Changing a nanobody against a Streptomyces HEAT repeat protein

The target was a HEAT repeat domain-containing protein from Streptomyces, possibly a single domain of it.

Target sequence: MSSDDYASLSCEELRKILILADHEQDAGTVQIILRILANRHQPVKQALVDWAQQDPATSKSIAVVVNEALKGPVNCH

Starting nanobody, numbered sequentially along the chain: QVQLQESGGGLVQAGGSLRLSCAASGSLSGFGILGWYRQAPGKEREQVAGIIIDLVTYYADSVKGRFTISRDNDTVYLQMNSLKPEDTAVYYCAASRSLRSRAVDSFDYWGQGTQVTVSS

In silico complex, binder last:
């Protein structure tokens, strides 16, 4: 599935695909989904920025961080 | 497989500038994290800067505002301005396909390193 195909999906659909892709170690799909969500939803982009500043020894996986950002007070459409 | 080769290191006076390059032997597409790390004698290798999914950049607090990471095709750059003696280290380019961790041991590919020496 190309990045254009994913771009038509809702944030909830993308979230589900992200979680599965991360679990299956499908790094290509994870990257495509993260780019779409970060461009579409500023809290996701901020979560990536924040994740990048954390101590590498204690940081969560990026999929977990993004999933949490999608559940925040600002809705992703 | 990809091989990474750093260049551009050298000796420079404090306050000076250097531009490091990291050439990849293959495509860097598909790499979730591209980064620069450094290691001073007697210290642990530490993060300097990185690019996440060709979208988000990060910098260590000690270099923020002075260093800029960028990418052009299959080459990653580190522009280092206002250099200080504390920046003296071997600088390494690194790449990871996974976004699981930014820890040193999570990176799949490393260059051989280029020495940067900043004299006072």
């Amino acid at each position: 599935m190309s990045s254009d195909d994913y771009a038509s999906l809702s944030c909830e659909e993308l979230r589900k695909i992200l979680i599965l892709a991360d679990h299956e170690q499908d790094a290509g799909t994870v990257q495509i989904i993260l780019r779409i969500l970060a461009n579409r939803h500023q809290p996701v982009k901020q979560a990536l920025v924040d994740w990048a500043q954390q101590d590498p020894a204690t940081s969560k996986s990026i999929a977990v961080v993004v999933n949490e950002a999608l559940k925040g007070p600002v809705n992703c459409h | 497989q990809v091989q990474l080769q750093e260049s551009g290191g050298g000796l420079v006076q404090a306050g000076g500038s250097l531009r490091l390059s990291c050439a990849a032997s293959g495509s860097l597409s598909g790499f979730g994290i591209l980064g620069w790390y450094r290691q001073a004698p007697g210290k642990e290798r530490e993060q300097v800067a990185g690019i996440i999914i060709d979208l988000v950049t990060y910098y260590a607090d000690s270099v923020k505002g002075r260093f800029t990471i960028s990418r052009d095709n299959d080459t990653v750059y580190l522009q280092m301005n206002s250099l200080k003696p504390e920046d003296t280290a071997v600088y390494y380019c690194a790449a990871s396909r996974s976004l699981r961790s930014r820890a040193v041991d999570s990176f799949d590919y490393w260059g051989q390193g280029t020495q940067v020496t900043v004299s006072s």

All structures and binding effects were evaluated by computer modelling, not by experiment.

The first design made the change Y59F in the binder's CDR2, where the tyrosine only grazed target Q53. The variant was predicted to keep its affinity. The phenylalanine made no lasting contact, which suggested that the lost hydroxyl had contributed little. The starting nanobody remained the running best.

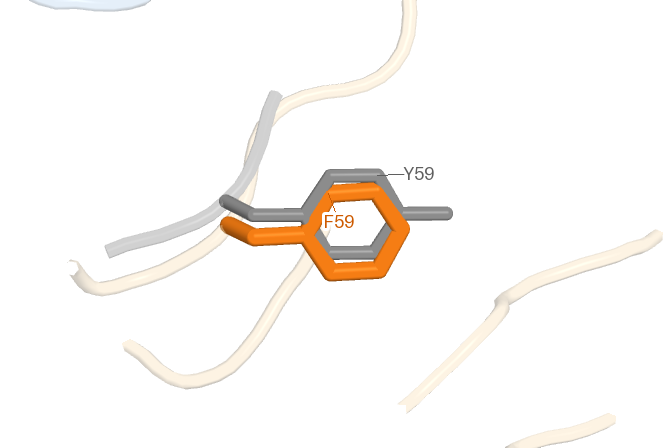
Y59F, with the old side chain gray, the new one orange, and no target residue (blue in the close-ups) near enough to draw. Dashes in these pictures mark polar contacts in a single prediction; the text goes by what most predictions agree on, which may be fewer bonds.

Next came I53Q+L99I+R102H. Binder I53, in CDR2, lay against target Q31, L34 and R35, with a backbone hydrogen bond to R35. In CDR3, L99 touched target I62, while R102 rested on target W51, A52 and P56 and hydrogen-bonded to the backbone of W51, A52 and Q54. With these changes, predicted engagement was impaired. The glutamine reached only target Q31, I99 met target L34, and H102 lost the bond to target Q54. A polar side chain may have suited the greasy L34 patch poorly, though no change was isolated.

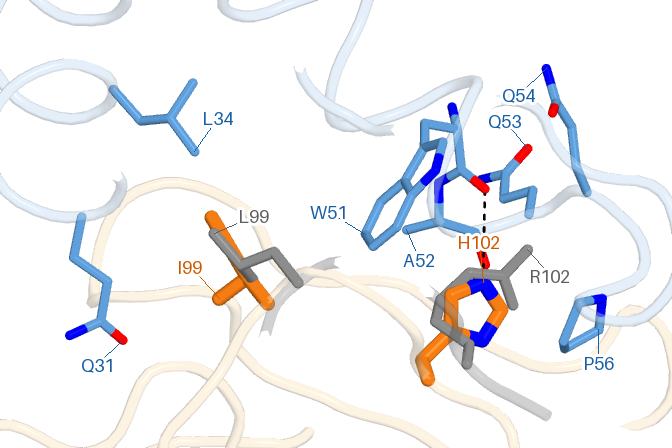
R102H and L99I with target Q31, L34, W51, A52, Q54 and P56.

L99K+A103Y altered the binder's CDR3, where L99 touched target I62 and A103 touched target P56. The model flagged a large possible loss of affinity and could not place the binder reliably. A charge beside a hydrophobic residue, or a bulky ring in an alanine's space, might each have been responsible.

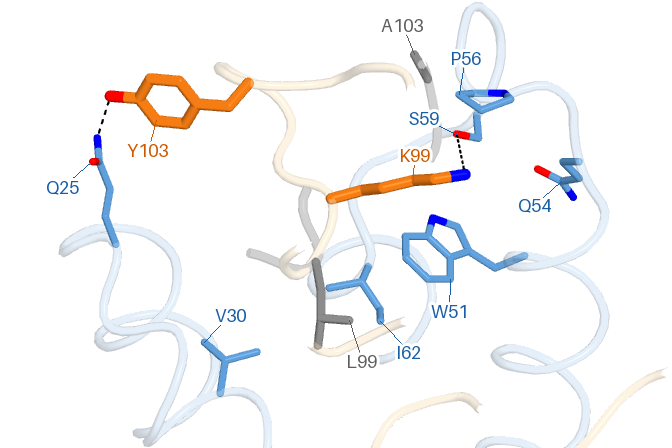
L99K and A103Y with target W51, P56 and I62.

I53L+S101N+R102P followed. Binder I53 covered target Q31, L34 and R35, S101 brushed target W51 and P56, and R102 bonded to the target backbone around A52. Placed in the running best, the changes shifted predicted binding favorably, and all were carried forward. L53 kept the packing without the backbone bond, N101 skimmed target W51, and P102 sat against target W51, A52 and Q54. Binder framework residue Q47 gained a hydrogen bond to the backbone of target A52. Proline may have stiffened CDR3 helpfully, but the credit belonged to the set.

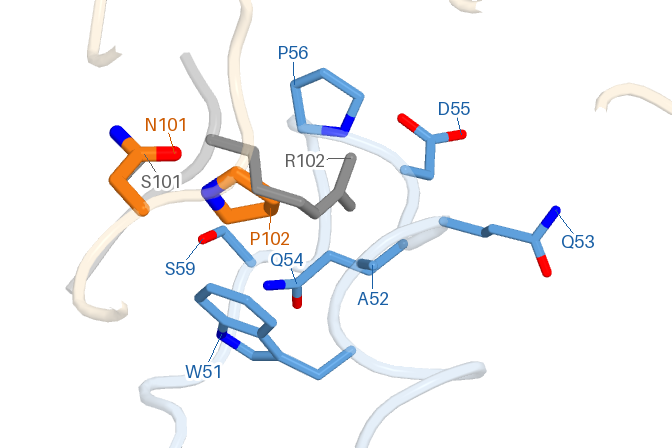
R102P and S101N with target W51, A52, Q54, P56 and S59.

In I52L+L55I+N101L, the binder's CDR2 residues I52 and L55 had rested on target L48 and on target R35 and N39, respectively, while N101 had skimmed target W51. Binding was predicted to be weaker than in the running best. L52 added target W51, and L101 spread over target W51, Q54, P56 and S59. However, I55 made only glancing contacts and binder Q47 lost its bond, which may have outweighed the added packing.

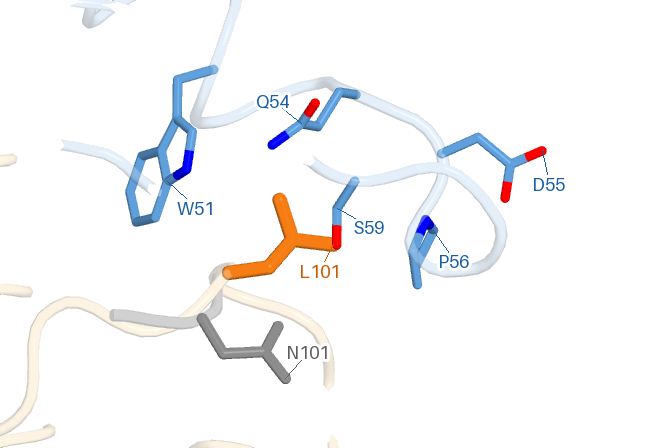
N101L with target W51, Q54, P56 and S59.

L55I was then made alone, replacing the binder leucine that lay on target R35 and N39. This variant was predicted to lose affinity. Isoleucine touched the same residues, so the contacts did not explain the loss. Its branch close to the backbone may have suited the loop less well, and could have contributed to the previous result.

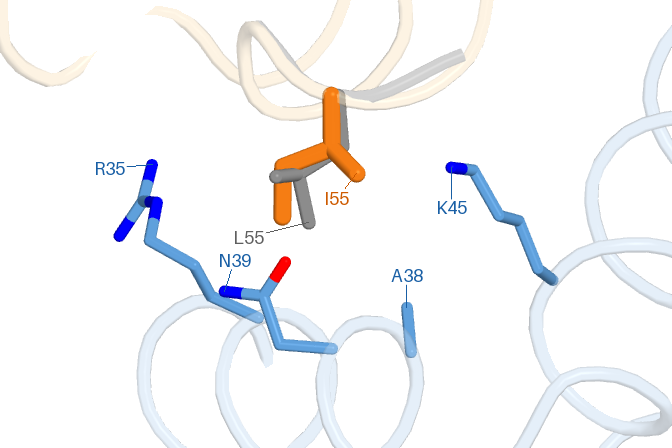
L55I with target R35, A38, N39 and K45.

L53F+L55M replaced the binder leucines that covered target Q31, L34, R35 and N39. With this pair, engagement was expected to be greatly impaired. F53 had a backbone bond to target R35 but no longer packed there, M55 traded target N39 for A38, and binder R97 lost its backbone bond to target Q31. The larger or longer side chains may have fitted this helix poorly.

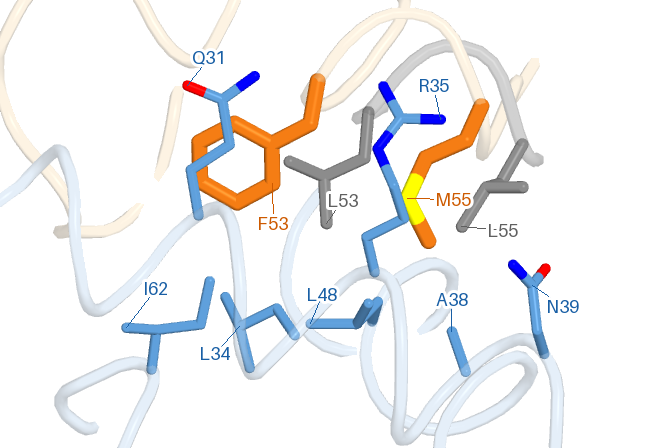
L53F and L55M with target Q31, L34, R35, A38 and N39.

L99P+R100Q concerned the binder's CDR3, where L99 now leaned on target W51 and R100 passed lightly by target D22, Q25 and W51. The prediction flagged a large possible drop in affinity. Yet P99 touched target Q31 and W51, and Q100 hydrogen-bonded to target D22 and, through its backbone, W51. These contacts did not account for the drop, though proline might have strained the loop.

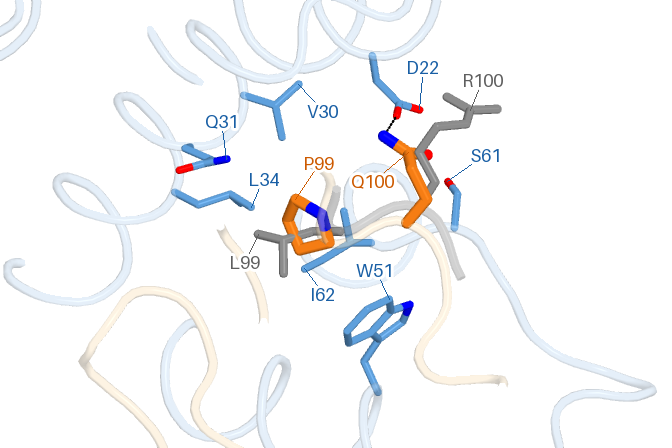
L99P and R100Q with target D22, Q31 and W51.

I52V shortened the binder side chain that rested on target L48. In the running best, it shifted modelled binding unfavorably. Valine no longer reached L48 and only grazed target A52, so the missing carbon probably cost useful hydrophobic contact.

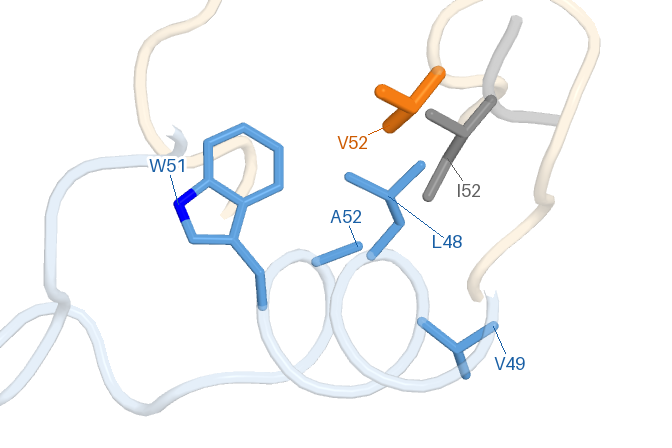
I52V with target L48, V49, W51 and A52.

S29D+L53I combined a change at the binder's CDR1 serine, which had no stable target contact, with one at the leucine on target Q31, L34 and R35. Predicted binding improved relative to the running best, and both changes were kept. D29 also stayed clear of the target. The restored I53 regained its backbone bond to target R35, and binder V56 regained target L48. That made isoleucine a plausible cause, although an indirect effect of the aspartate could not be excluded.

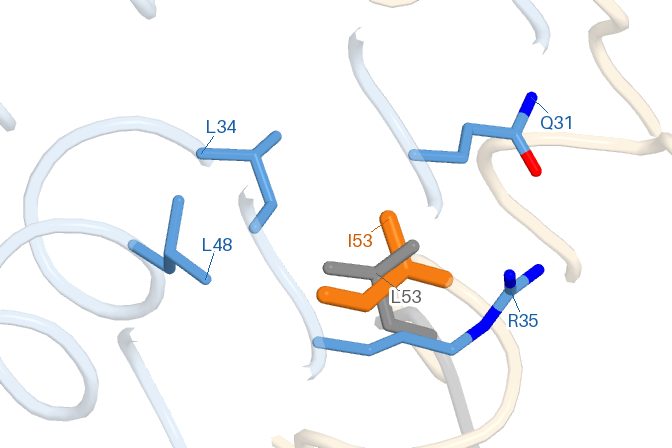
L53I with target Q31, L34, R35 and L48.

S96A changed a binder CDR3 residue with no persistent target contact. The variant was predicted to gain affinity and became the running best. Alanine did not engage the target either, and binder I52 lost a contact with target A52. The interface offered no explanation, but alanine may have supported the base of the loop better.

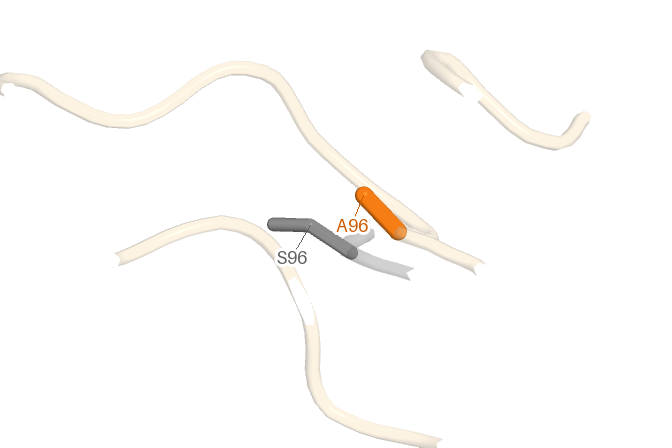
S96A, with no target residue near enough to draw.

Next was I53T+Y58Q+P102L. Binder I53 covered target Q31, L34 and R35, Y58 in CDR2 lay on target A52 and Q53, and P102 met target P56. With these changes, predicted engagement was severely impaired, and no trustworthy binding arrangement emerged. The design made packing residues more polar and released proline's constraint at once, so the blame could not be assigned.

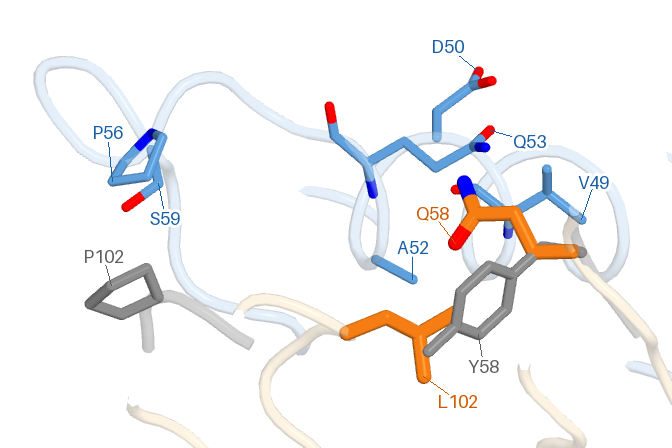
Y58Q and P102L, laid onto the earlier design's pose, with target A52, Q53 and P56.

L55F+L99S replaced binder L55, on target R35 and N39, and binder L99, on target Q31 and W51. The model flagged a large possible affinity loss. F55 kept its partners and added target A38, but S99 only brushed target D22, and binder V56 left target L48. Lost hydrophobic cover on target W51 was one likely cost, though the ring may also have disturbed CDR2.

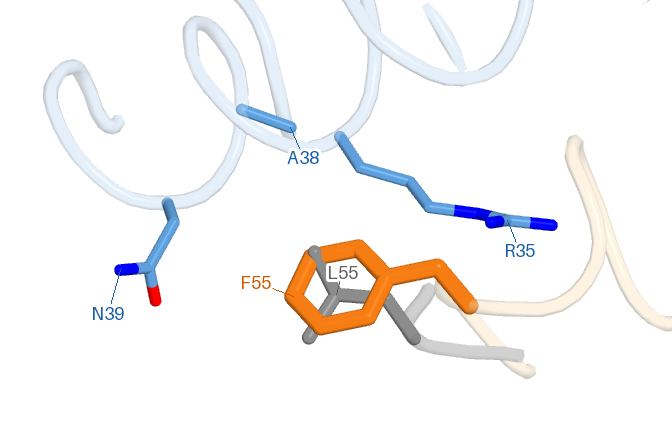
L55F with target R35, A38 and N39.

F31H+R100A involved binder residues at the margins: F31 in CDR1 grazed target Q31, and R100 grazed target W51. Added to the running best, the pair moved predicted binding in an unfavorable direction. The replacements made the same faint contacts, leaving the result unexplained. Either original side chain might have helped shape its loop.

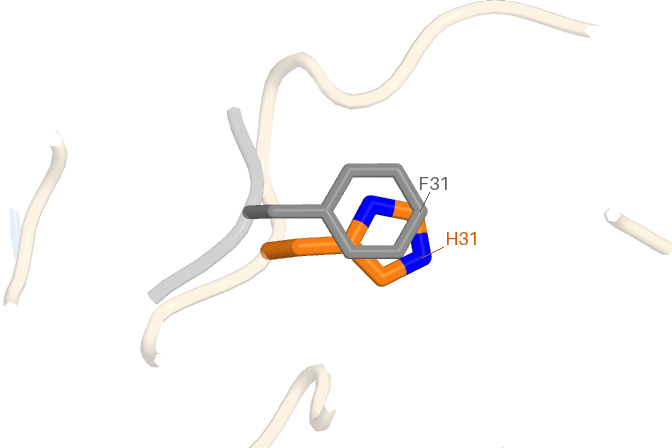
F31H, with no target residue near enough to draw.

L55S put a small polar residue in place of the binder leucine on target R35 and N39. Computed binding was weakened relative to the running best. Serine scarcely reached R35 and lost N39, suggesting that leucine had usefully covered the nonpolar stems of these polar side chains.

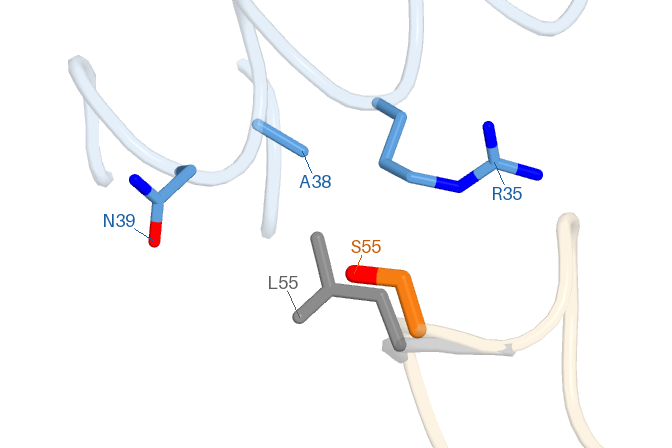
L55S with target R35, A38 and N39.

In L55F+Y58R+S98T, binder L55 had lain on target R35 and N39, Y58 on target A52 and Q53, and S98 in CDR3 lightly against target A27 and Q31. The variant was predicted to lose much affinity. The binder shifted, bringing F55 onto target A38, K45 and L48, while T98 grazed target Q25. R58 bonded to the target backbone from A52 to Q54, and binder D54 formed a salt bridge with target R35. These gains apparently did not repay what binder G30, I33 and Q47 lost at target Q31, W51 and A52, respectively.

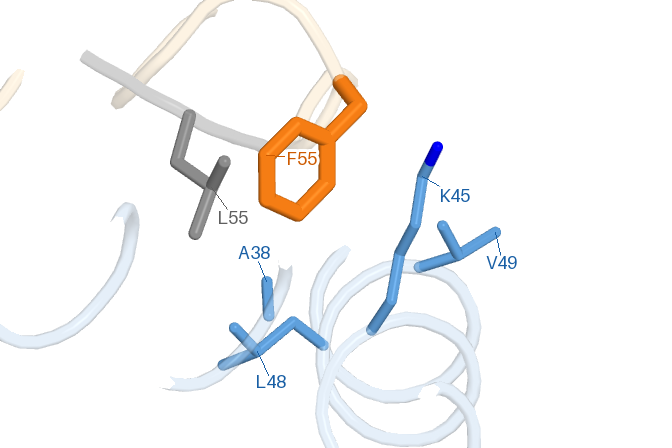
L55F, with the old binder laid onto the new pose, beside target A38, K45, L48 and V49.

The best design overall was the one completed by S96A. It differed from the start by S29D+S96A+S101N+R102P and had far better predicted binding, with a confidently modelled interface.

Final sequence: QVQLQESGGGLVQAGGSLRLSCAASGSLDGFGILGWYRQAPGKEREQVAGIIIDLVTYYADSVKGRFTISRDNDTVYLQMNSLKPEDTAVYYCAAARSLRNPAVDSFDYWGQGTQVTVSS

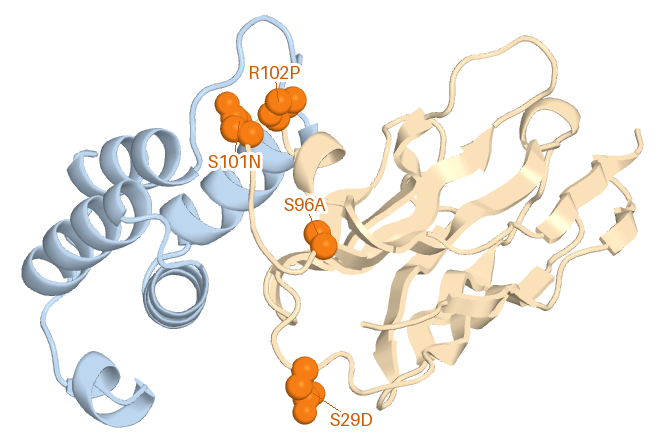
The final complex, with the target pale blue, the binder pale orange and the side chains that differ from the start as orange spheres.

Against this target, the predictions favored aliphatic side chains of well-matched shape in the binder's CDR2: I53 on target Q31, L34 and R35, L55 on target R35 and N39, and I52 and V56 on target L48. Target W51 was covered by binder I33, L99 and A103, while the ring of binder Y58 lay on target A52 and Q53. In the final model, the binder's polar N101 hydrogen-bonded to target W51 and S59, and its compact P102 met target P56. Further hydrogen bonds, involving backbone atoms, joined binder G30, Q47 and Y59 to target Q31, A52 and Q53, respectively. The best design also carried D29 and A96 away from the interface, with only the alanine tested alone.

The predictions argued against shortening binder I52 and against replacing L55, even with its isomer. Designs with polar or aromatic residues at binder position 53, or any of the tested replacements for Y58 or L99, also fared worse, though always alongside other changes. Extra contacts alone were a poor guide, and the predictions favored keeping the close hydrophobic fit and the backbone bonds around it.